Mutating a nanobody against a PE domain-containing protein

The target was a PE domain-containing protein from Acidobacteriaceae, possibly a single domain of it: MSREINITVGSDTAATQLRQDFDELIARVNGDMMFQSIQADDPVSVEAAVTNAERSIDAHLREFTENGALQSLAGEIKQQFRESIEAQAKAAAQYAR

The starting binder was a nanobody of 114 residues: QVQLQESGGGLVQAGGSLRLSCAASGSISRSDIMGWYRQAPGKQREFVAISVGDLRLYAGSVKGRFTISRDNAKNTVYLQMNSLEPEDTAVYYCNVFKRLRYYWGQGTQVTVSA

Structure prediction before any mutation:
Amino acid sequence: MSREINITVGSDTAATQLRQDFDELIARVNGDMMFQSIQADDPVSVEAAVTNAERSIDAHLREFTENGALQSLAGEIKQQFRESIEAQAKAAAQYAR
Amino acid sequence: QVQLQESGGGLVQAGGSLRLSCAASGSISRSDIMGWYRQAPGKQREFVAISVGDLRLYAGSVKGRFTISRDNAKNTVYLQMNSLEPEDTAVYYCNVFKRLRYYWGQGTQVTVSA
């Protein structure tokens, strides 16, 4: 059975800040990944792109050290990027045929 | 593409309870951010609650009265709303952030009468 941790923040400001910092982190990582060449039909190339995104996420998370909630989501953020990269590669492989 | 459908809204007297449901058209995992937002007439849409992984966050205005939960096997998120007040009257929207994209439902009306 999965363990759930319920955190209730005392203000809308904390929740708003998490969303803003989350969106900013995503934008910075996407900026690092811009123009990367991915061979969509090559699993090694796709995995390398995922690894690069994970490294970029770790690097940029150091810019948000005061946002503990965001820090706690590192694994979830990495999974989001993996799924996005894999979906984009799959679509590109179908289009290139 | 994720399609979201909210249900469970309606008219309720102050002090009452409602449970909202939001069903997603595709697989929802722990890494997806599921949330509830609301918009009253003439106001901007505001955050109510989110759920991702083990994290649950709530707006201060609903603290202790609302509980977000999710059933990933059913691709559904819930909002249990207790001790409702007229100020909770709004259209409630389900939201998911998946594969770096935001998806929104159409909304369900909640009306709390004095």

The site combined a target strand, I5 to V9, with two helical surfaces, one bearing R19, F22 and D23 and the other L73, E76, Q80 and E83. The binder's CDR2 loop lay along the strand, while CDR1 and CDR3 met the helices. Residues are numbered sequentially along each chain, without an antibody numbering scheme.

All structures and binding outcomes here were computed, and none was measured. Each design carried mutations in the binder and was compared with the reference, the best design up to that point, initially the starting nanobody.

The first design combined S31N and L55I. S31 had touched target E76 and Q79 and made a backbone hydrogen bond to Q80, while L55 had packed against target I7 and L73. The takeaway for this pair was that predicted binding deteriorated sharply. The model could not place the binder reliably, so neither mutation could be singled out.

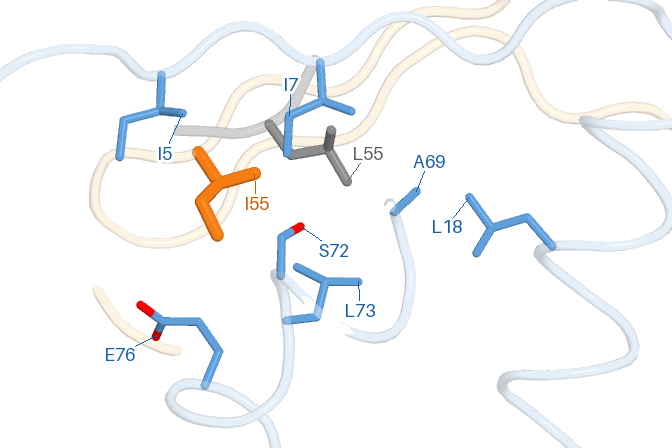
L55I near target I7 and L73, with the old side chain gray, the new one orange and target residues blue. The close-ups each come from a single predicted structure, whose polar contacts are dashed; the text goes by what most predictions agree on, which may be fewer bonds.

The next design paired S31I with D32R. S31 had sat against target E76, Q79 and Q80, and D32 near the similarly charged target E83. Introduced into the binder, these mutations gave a severely compromised predicted affinity. No dependable pose emerged. Arginine should in principle have relieved the repulsion, so the bulkier residue at 31 may have outweighed any benefit.

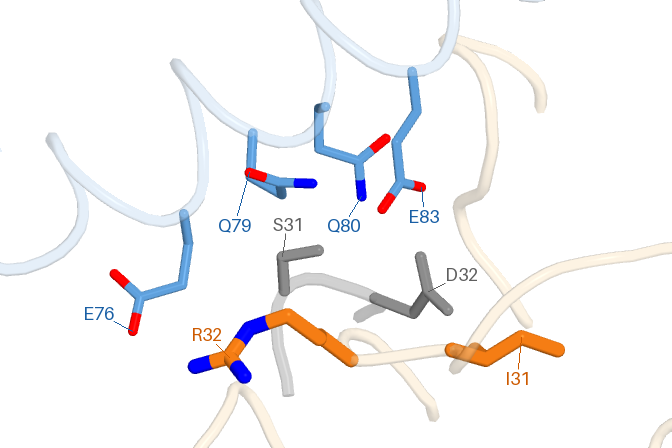
S31I and D32R, overlaid on the reference pose, near target Q79, Q80 and E83.

R30N was tried with R99I. R30 had no stable target contact, whereas R99, in CDR3, made a backbone hydrogen bond to target Q80 and lay against E83 and A87. As a result of these mutations, predicted affinity fell steeply. The binding mode became uncertain. Losing the long, positive R99 beside an acidic target residue was a plausible cause.

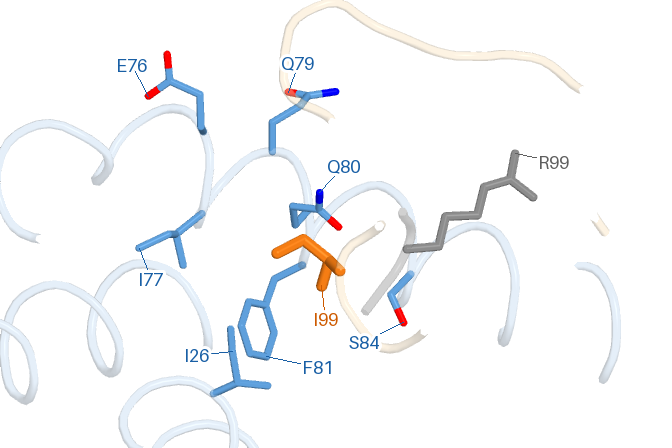
R99I, overlaid on the reference pose, near target Q80, F81 and S84.

Another design joined A59M to R99Y. A59 had no consistent partner, and R99 had rested on target E83 and A87. Here too, modelled binding deteriorated greatly. No convincing complex formed, suggesting that an aromatic ring could not stand in for arginine, although methionine may have contributed.

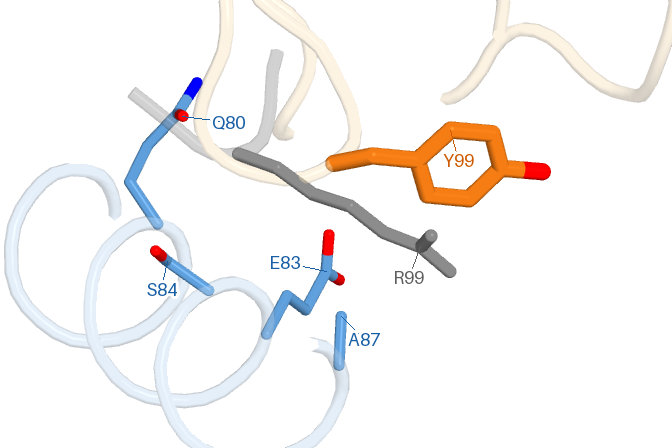
R99Y, overlaid on the reference pose, near target Q80, E83 and A87.

D54V came with R99G. D54 had paired its backbone with target I5, and R99 had hydrogen bonded to target Q80. Together they gave a predicted affinity that was badly compromised. The pose was unresolved. Glycine removes the side chain and loosens the backbone, which may have unsettled CDR3.

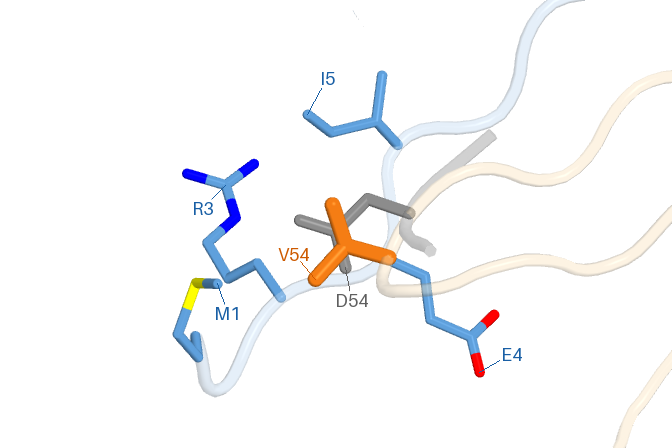
D54V near target R3, E4 and I5.

D54S and L57I both altered CDR2, where D54 had bonded to the target I5 backbone and L57 had packed on target I7. With these mutations, computed affinity held, and the reference was retained. S54 kept the backbone bond, which requires no particular side chain. I57 reached target A69 and L73 as well as I7, and binder I50 gained contact with L73, but the extra packing brought no clear net gain.

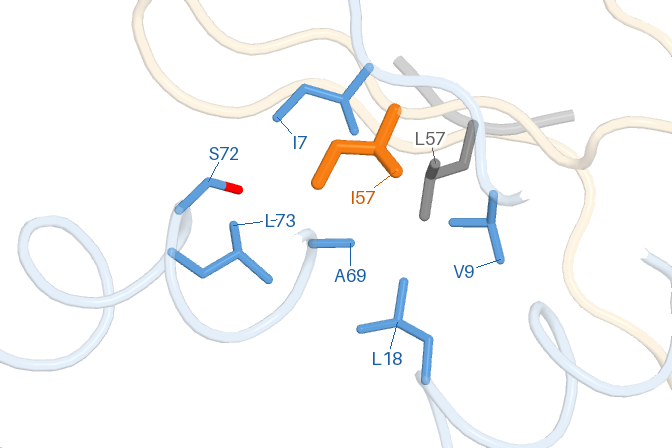
L57I near target I7, A69 and L73.

L100V and Y102V shortened CDR3 side chains. L100 had packed on target Q80, F81 and S84, with a backbone bond to Q80. Y102 had lain against target R19 and D23, hydrogen bonding to the latter. The takeaway was that predicted binding held steady, and neither mutation was kept. V100 preserved its contacts except with S84, while V102 only grazed R19. Binder F97 lost its bond to target Q80, but new contacts, including a backbone bond from binder F47 to target A15, may have compensated.

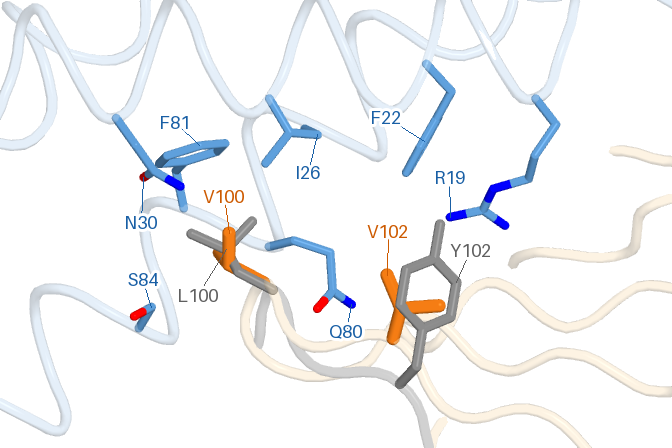
L100V and Y102V near target R19, F22, Q80 and F81.

R56H was combined with L100M. R56 had paired its backbone with target I7, and L100 had nestled against target Q80, F81 and S84. Introduced together, they gave a much lower predicted affinity. With no reliable pose, the contacts offered no explanation.

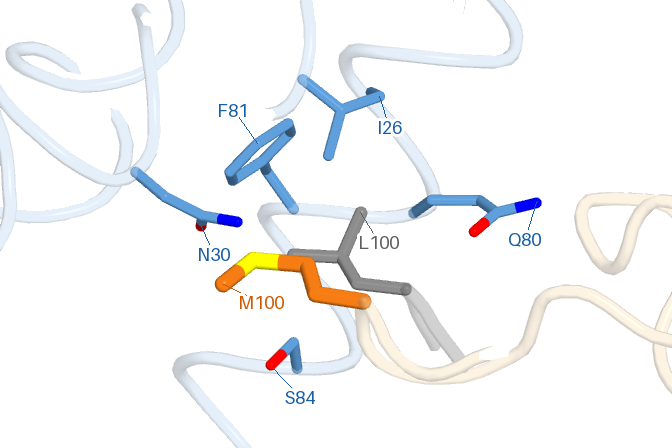
L100M near target I26, Q80 and F81.

S31Q and L100I changed residues that had each made a backbone bond to target Q80. As a result, expected affinity decreased sharply. The binder found no settled position. Every replacement of S31 so far had been larger, hinting at limited room, but the altered branching at 100 could also have mattered.

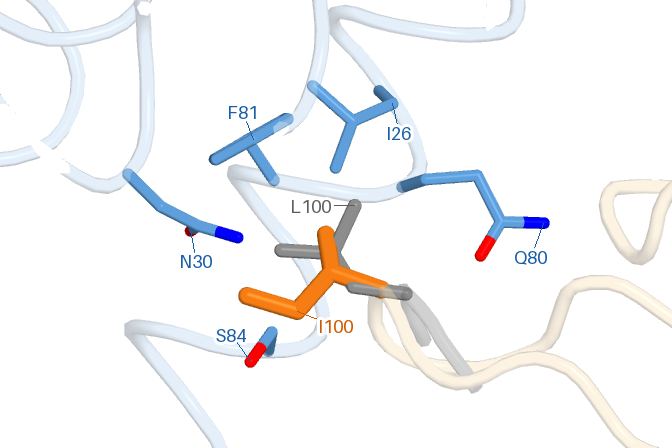
L100I near target Q80, F81 and S84.

D54S returned alongside K98T. D54 had bonded to the target I5 backbone, and K98 had only brushed target Q80. The takeaway for this design was a large deterioration in predicted binding. No trustworthy pose was found. Because D54S had been tolerated earlier, suspicion fell on K98T, which perhaps disturbed the shape of CDR3.

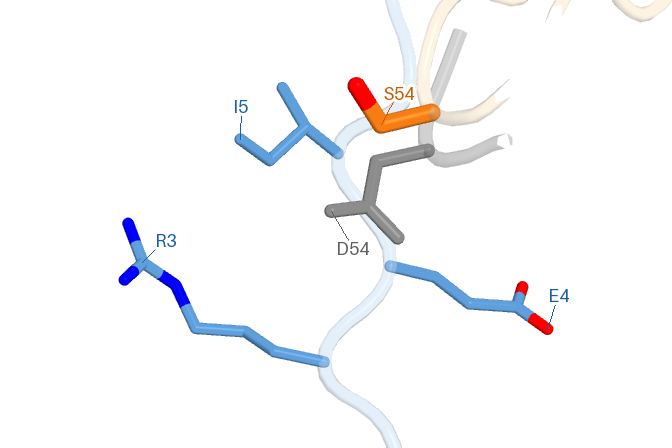
D54S, overlaid on the reference pose, near target R3, E4 and I5.

S31L was paired with L100M, replacing the serine beside target E76 and Q79 and the leucine against target F81 and S84. In the binder, these gave a heavily compromised modelled affinity. The complex was again poorly defined. Both positions had figured in earlier losses, and their effects could not be separated.

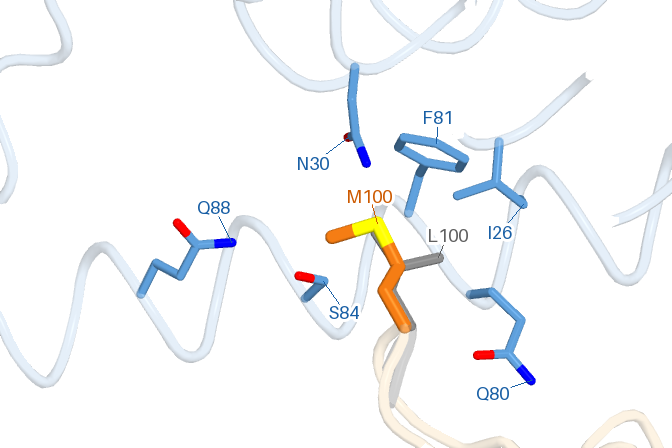
L100M, overlaid on the reference pose, near target Q80, F81 and S84.

V52N and Y58H lay in CDR2. V52 had packed against target E76, and Y58 had lightly touched target I7, T8 and V9. As a result of the pair, predicted affinity dropped greatly. The model gave no credible pose. Polar asparagine may have been a poor substitute for the compact, nonpolar valine.

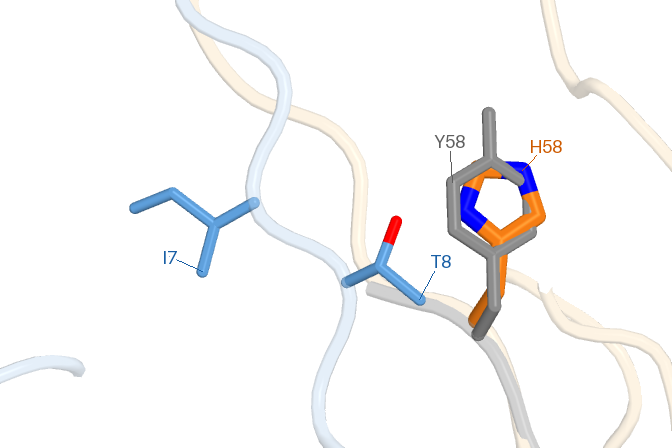
Y58H, overlaid on the reference pose, near target I7 and T8.

G53S was tried with L55I. G53 had scarcely reached target E76, and L55 had packed on target I7 and L73. The takeaway was that predicted binding improved, and this design became the reference. S53 packed against E76 and hydrogen bonded to it, as suits a hydroxyl beside a carboxylate. I55 kept contact with L73, which binder L57 now touched too. The new bond was a likely contributor, though serine was never tested alone. Since L55I was tolerated here, S31N looked the likelier cause of the first design's loss.

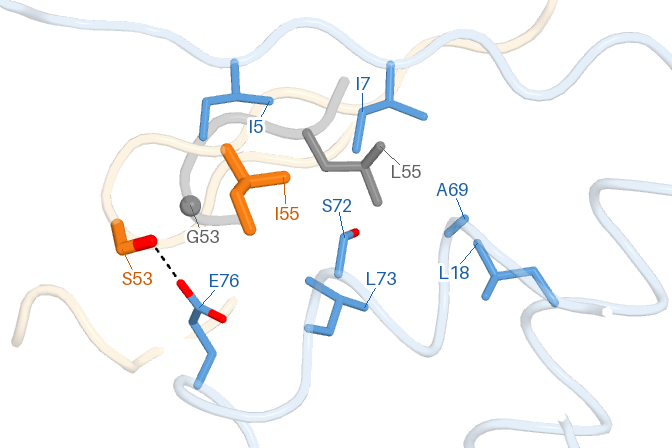
L55I and G53S near target I7, L73 and E76.

On this new reference, D32Y was combined with R99T. D32 had sat near target E83, and R99 had bonded to target Q80 and packed on S84 and A87. Introduced into the binder, the pair gave a greatly compromised predicted affinity. Y32 only skimmed Q80. T99 kept its backbone bond but lost the packing, and binder L100 lost its own bond to Q80. Threonine was probably too short to replace arginine, and removing the charge repulsion did not make up the loss.

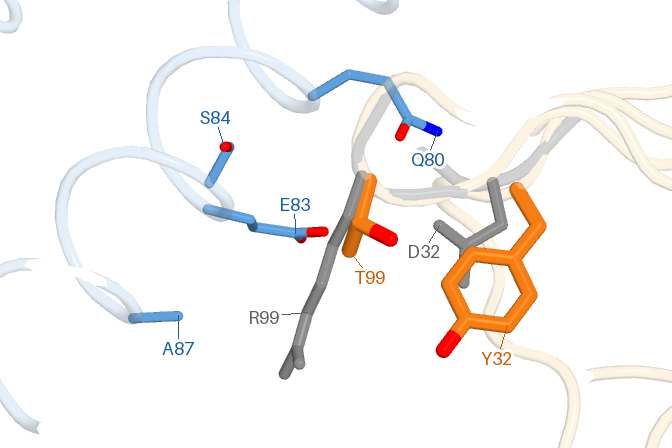
R99T and D32Y near target Q80, E83, S84 and A87.

I55L and R99G followed. I55 had touched target L73, and R99 had lain along target S84 and A87. With these mutations, computed affinity decreased steeply. No clear binding mode remained. Leucine had served at 55 in the starting design, so the loss of R99 was the likelier cause.

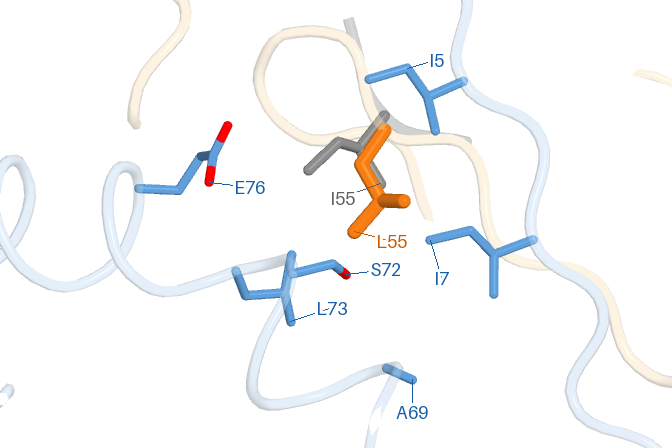
I55L, overlaid on the reference pose, near target I7 and L73.

S29K came with Y58L. In the reference, S29 hydrogen bonded to target E83, while Y58 packed on target N6 and paired its backbone with I7 and V9. The takeaway here was that predicted binding deteriorated. K29 barely reached E83, despite its complementary charge, and L58 kept the backbone bonds without the N6 contact. The loss of serine's short, well-placed hydrogen bond may have been the cost.

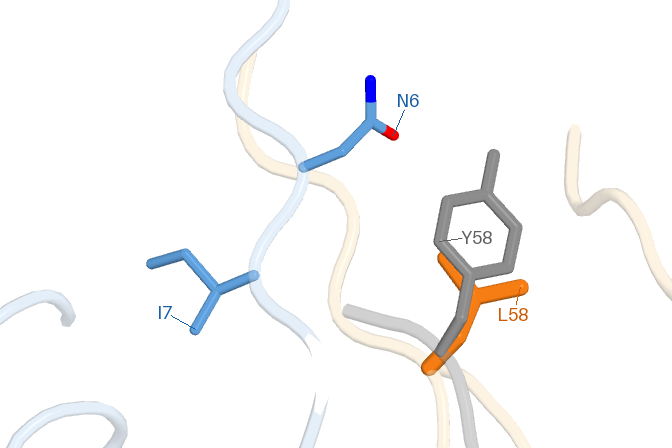
Y58L near target N6 and I7.

L57I and Y58H were then combined. L57 had packed on target I7 and L73, and Y58 had touched target N6 while bonding to the I7 and V9 backbone. Introduced into the binder, they gave an improved predicted affinity, and the design became the reference. I57 added target A69 to its contacts, and H58 preserved the strand pairing, though the N6 contact and that of binder F47 with target V9 were lost. Isoleucine plausibly fitted the hydrophobic patch better, but it had brought no gain alongside D54S, so the credit belonged to the pair. Tolerance of histidine also pointed to V52N in the earlier loss.

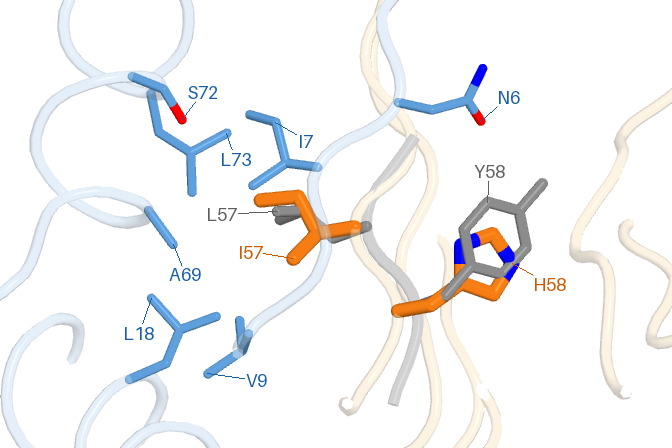
L57I and Y58H near target I7, V9, A69 and L73.

R56K was paired with Y102R. R56 had formed a salt bridge with target E4 and backbone bonds with I5 and I7. Y102 had hydrogen bonded to target R19 and D23 and packed on both and on F22. As a result of these mutations, predicted affinity held, leaving the reference unchanged. K56 reproduced arginine's contacts. R102 exchanged tyrosine's contacts for a salt bridge with D23, apparently an even trade.

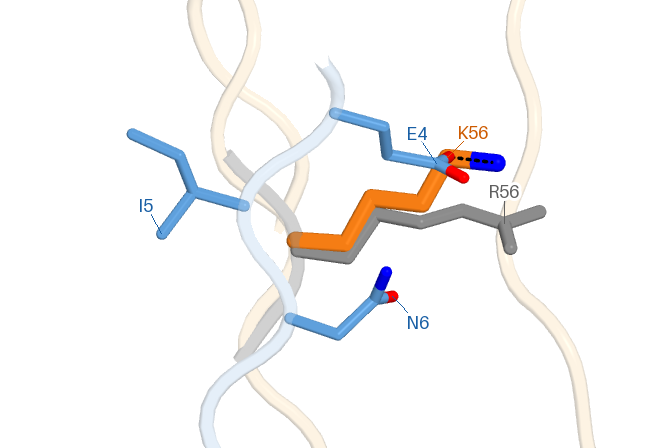
R56K near target E4, I5 and N6.

D54L was tried with L100F. D54 had bonded to the target I5 backbone, and L100 had bonded to target Q80 and packed on Q80, F81 and S84. The takeaway was that predicted binding deteriorated markedly. L54 kept its bond, and F100 still touched F81 and S84, but binder residues 97 and 100 both lost their bonds to Q80. Binder S53 also lost its bond to target E76, while binder S61 gained one to target D12. The bulky ring may have pushed CDR3 away from the helix.

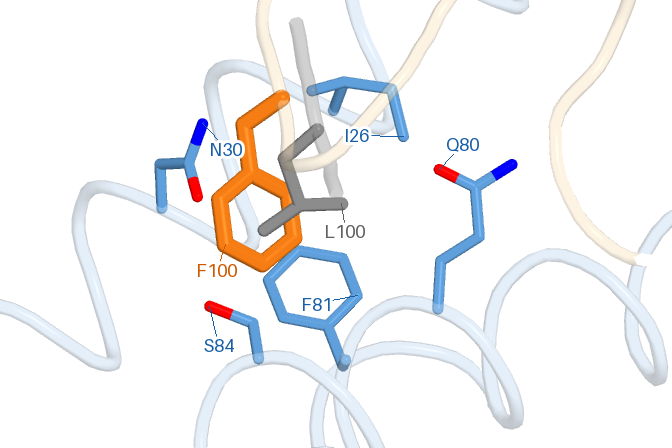
L100F near target I26, Q80, F81 and S84.

The best design overall carried G53S, L55I, L57I and Y58H. Its predicted binding was far better than that of the start, with moderate confidence in the interface. Its sequence was: QVQLQESGGGLVQAGGSLRLSCAASGSISRSDIMGWYRQAPGKQREFVAISVSDIRIHAGSVKGRFTISRDNAKNTVYLQMNSLEPEDTAVYYCNVFKRLRYYWGQGTQVTVSA

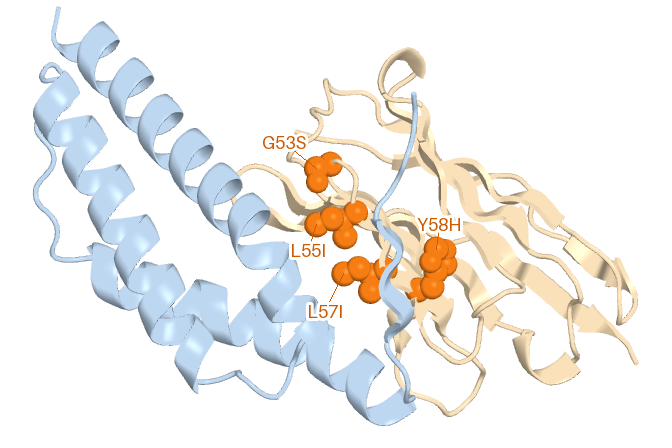
The final complex, with the target pale blue, the binder pale orange and side chains that differ from the start as orange spheres.

Against this target, the predictions favored a CDR2 that paired its backbone with the target strand, through binder positions 54, 56 and 58 and the adjoining G60. They favored a positive residue at 56 beside target E4, serine at 53 facing target E76, valine at 52, and isoleucines at 55 and 57 against the hydrophobic patch around target L73. Histidine suited position 58.

On the helices, the predictions favored preserving the backbone bonds to target Q80 from binder S31, F97, R99 and L100, with binder I33 and F97 covering target F22. That meant a small serine at 31, arginine at 99, and leucine or valine at 100. Position 102 was more forgiving, accepting tyrosine, arginine or valine.

The changes to avoid were enlarging S31, replacing K98 or R99, and putting methionine, isoleucine or phenylalanine at 100. Each accompanied a large predicted loss, as did both attempts to remove the repulsion between binder D32 and target E83. Because mutations always came in pairs, these preferences remained inferences about the individual positions.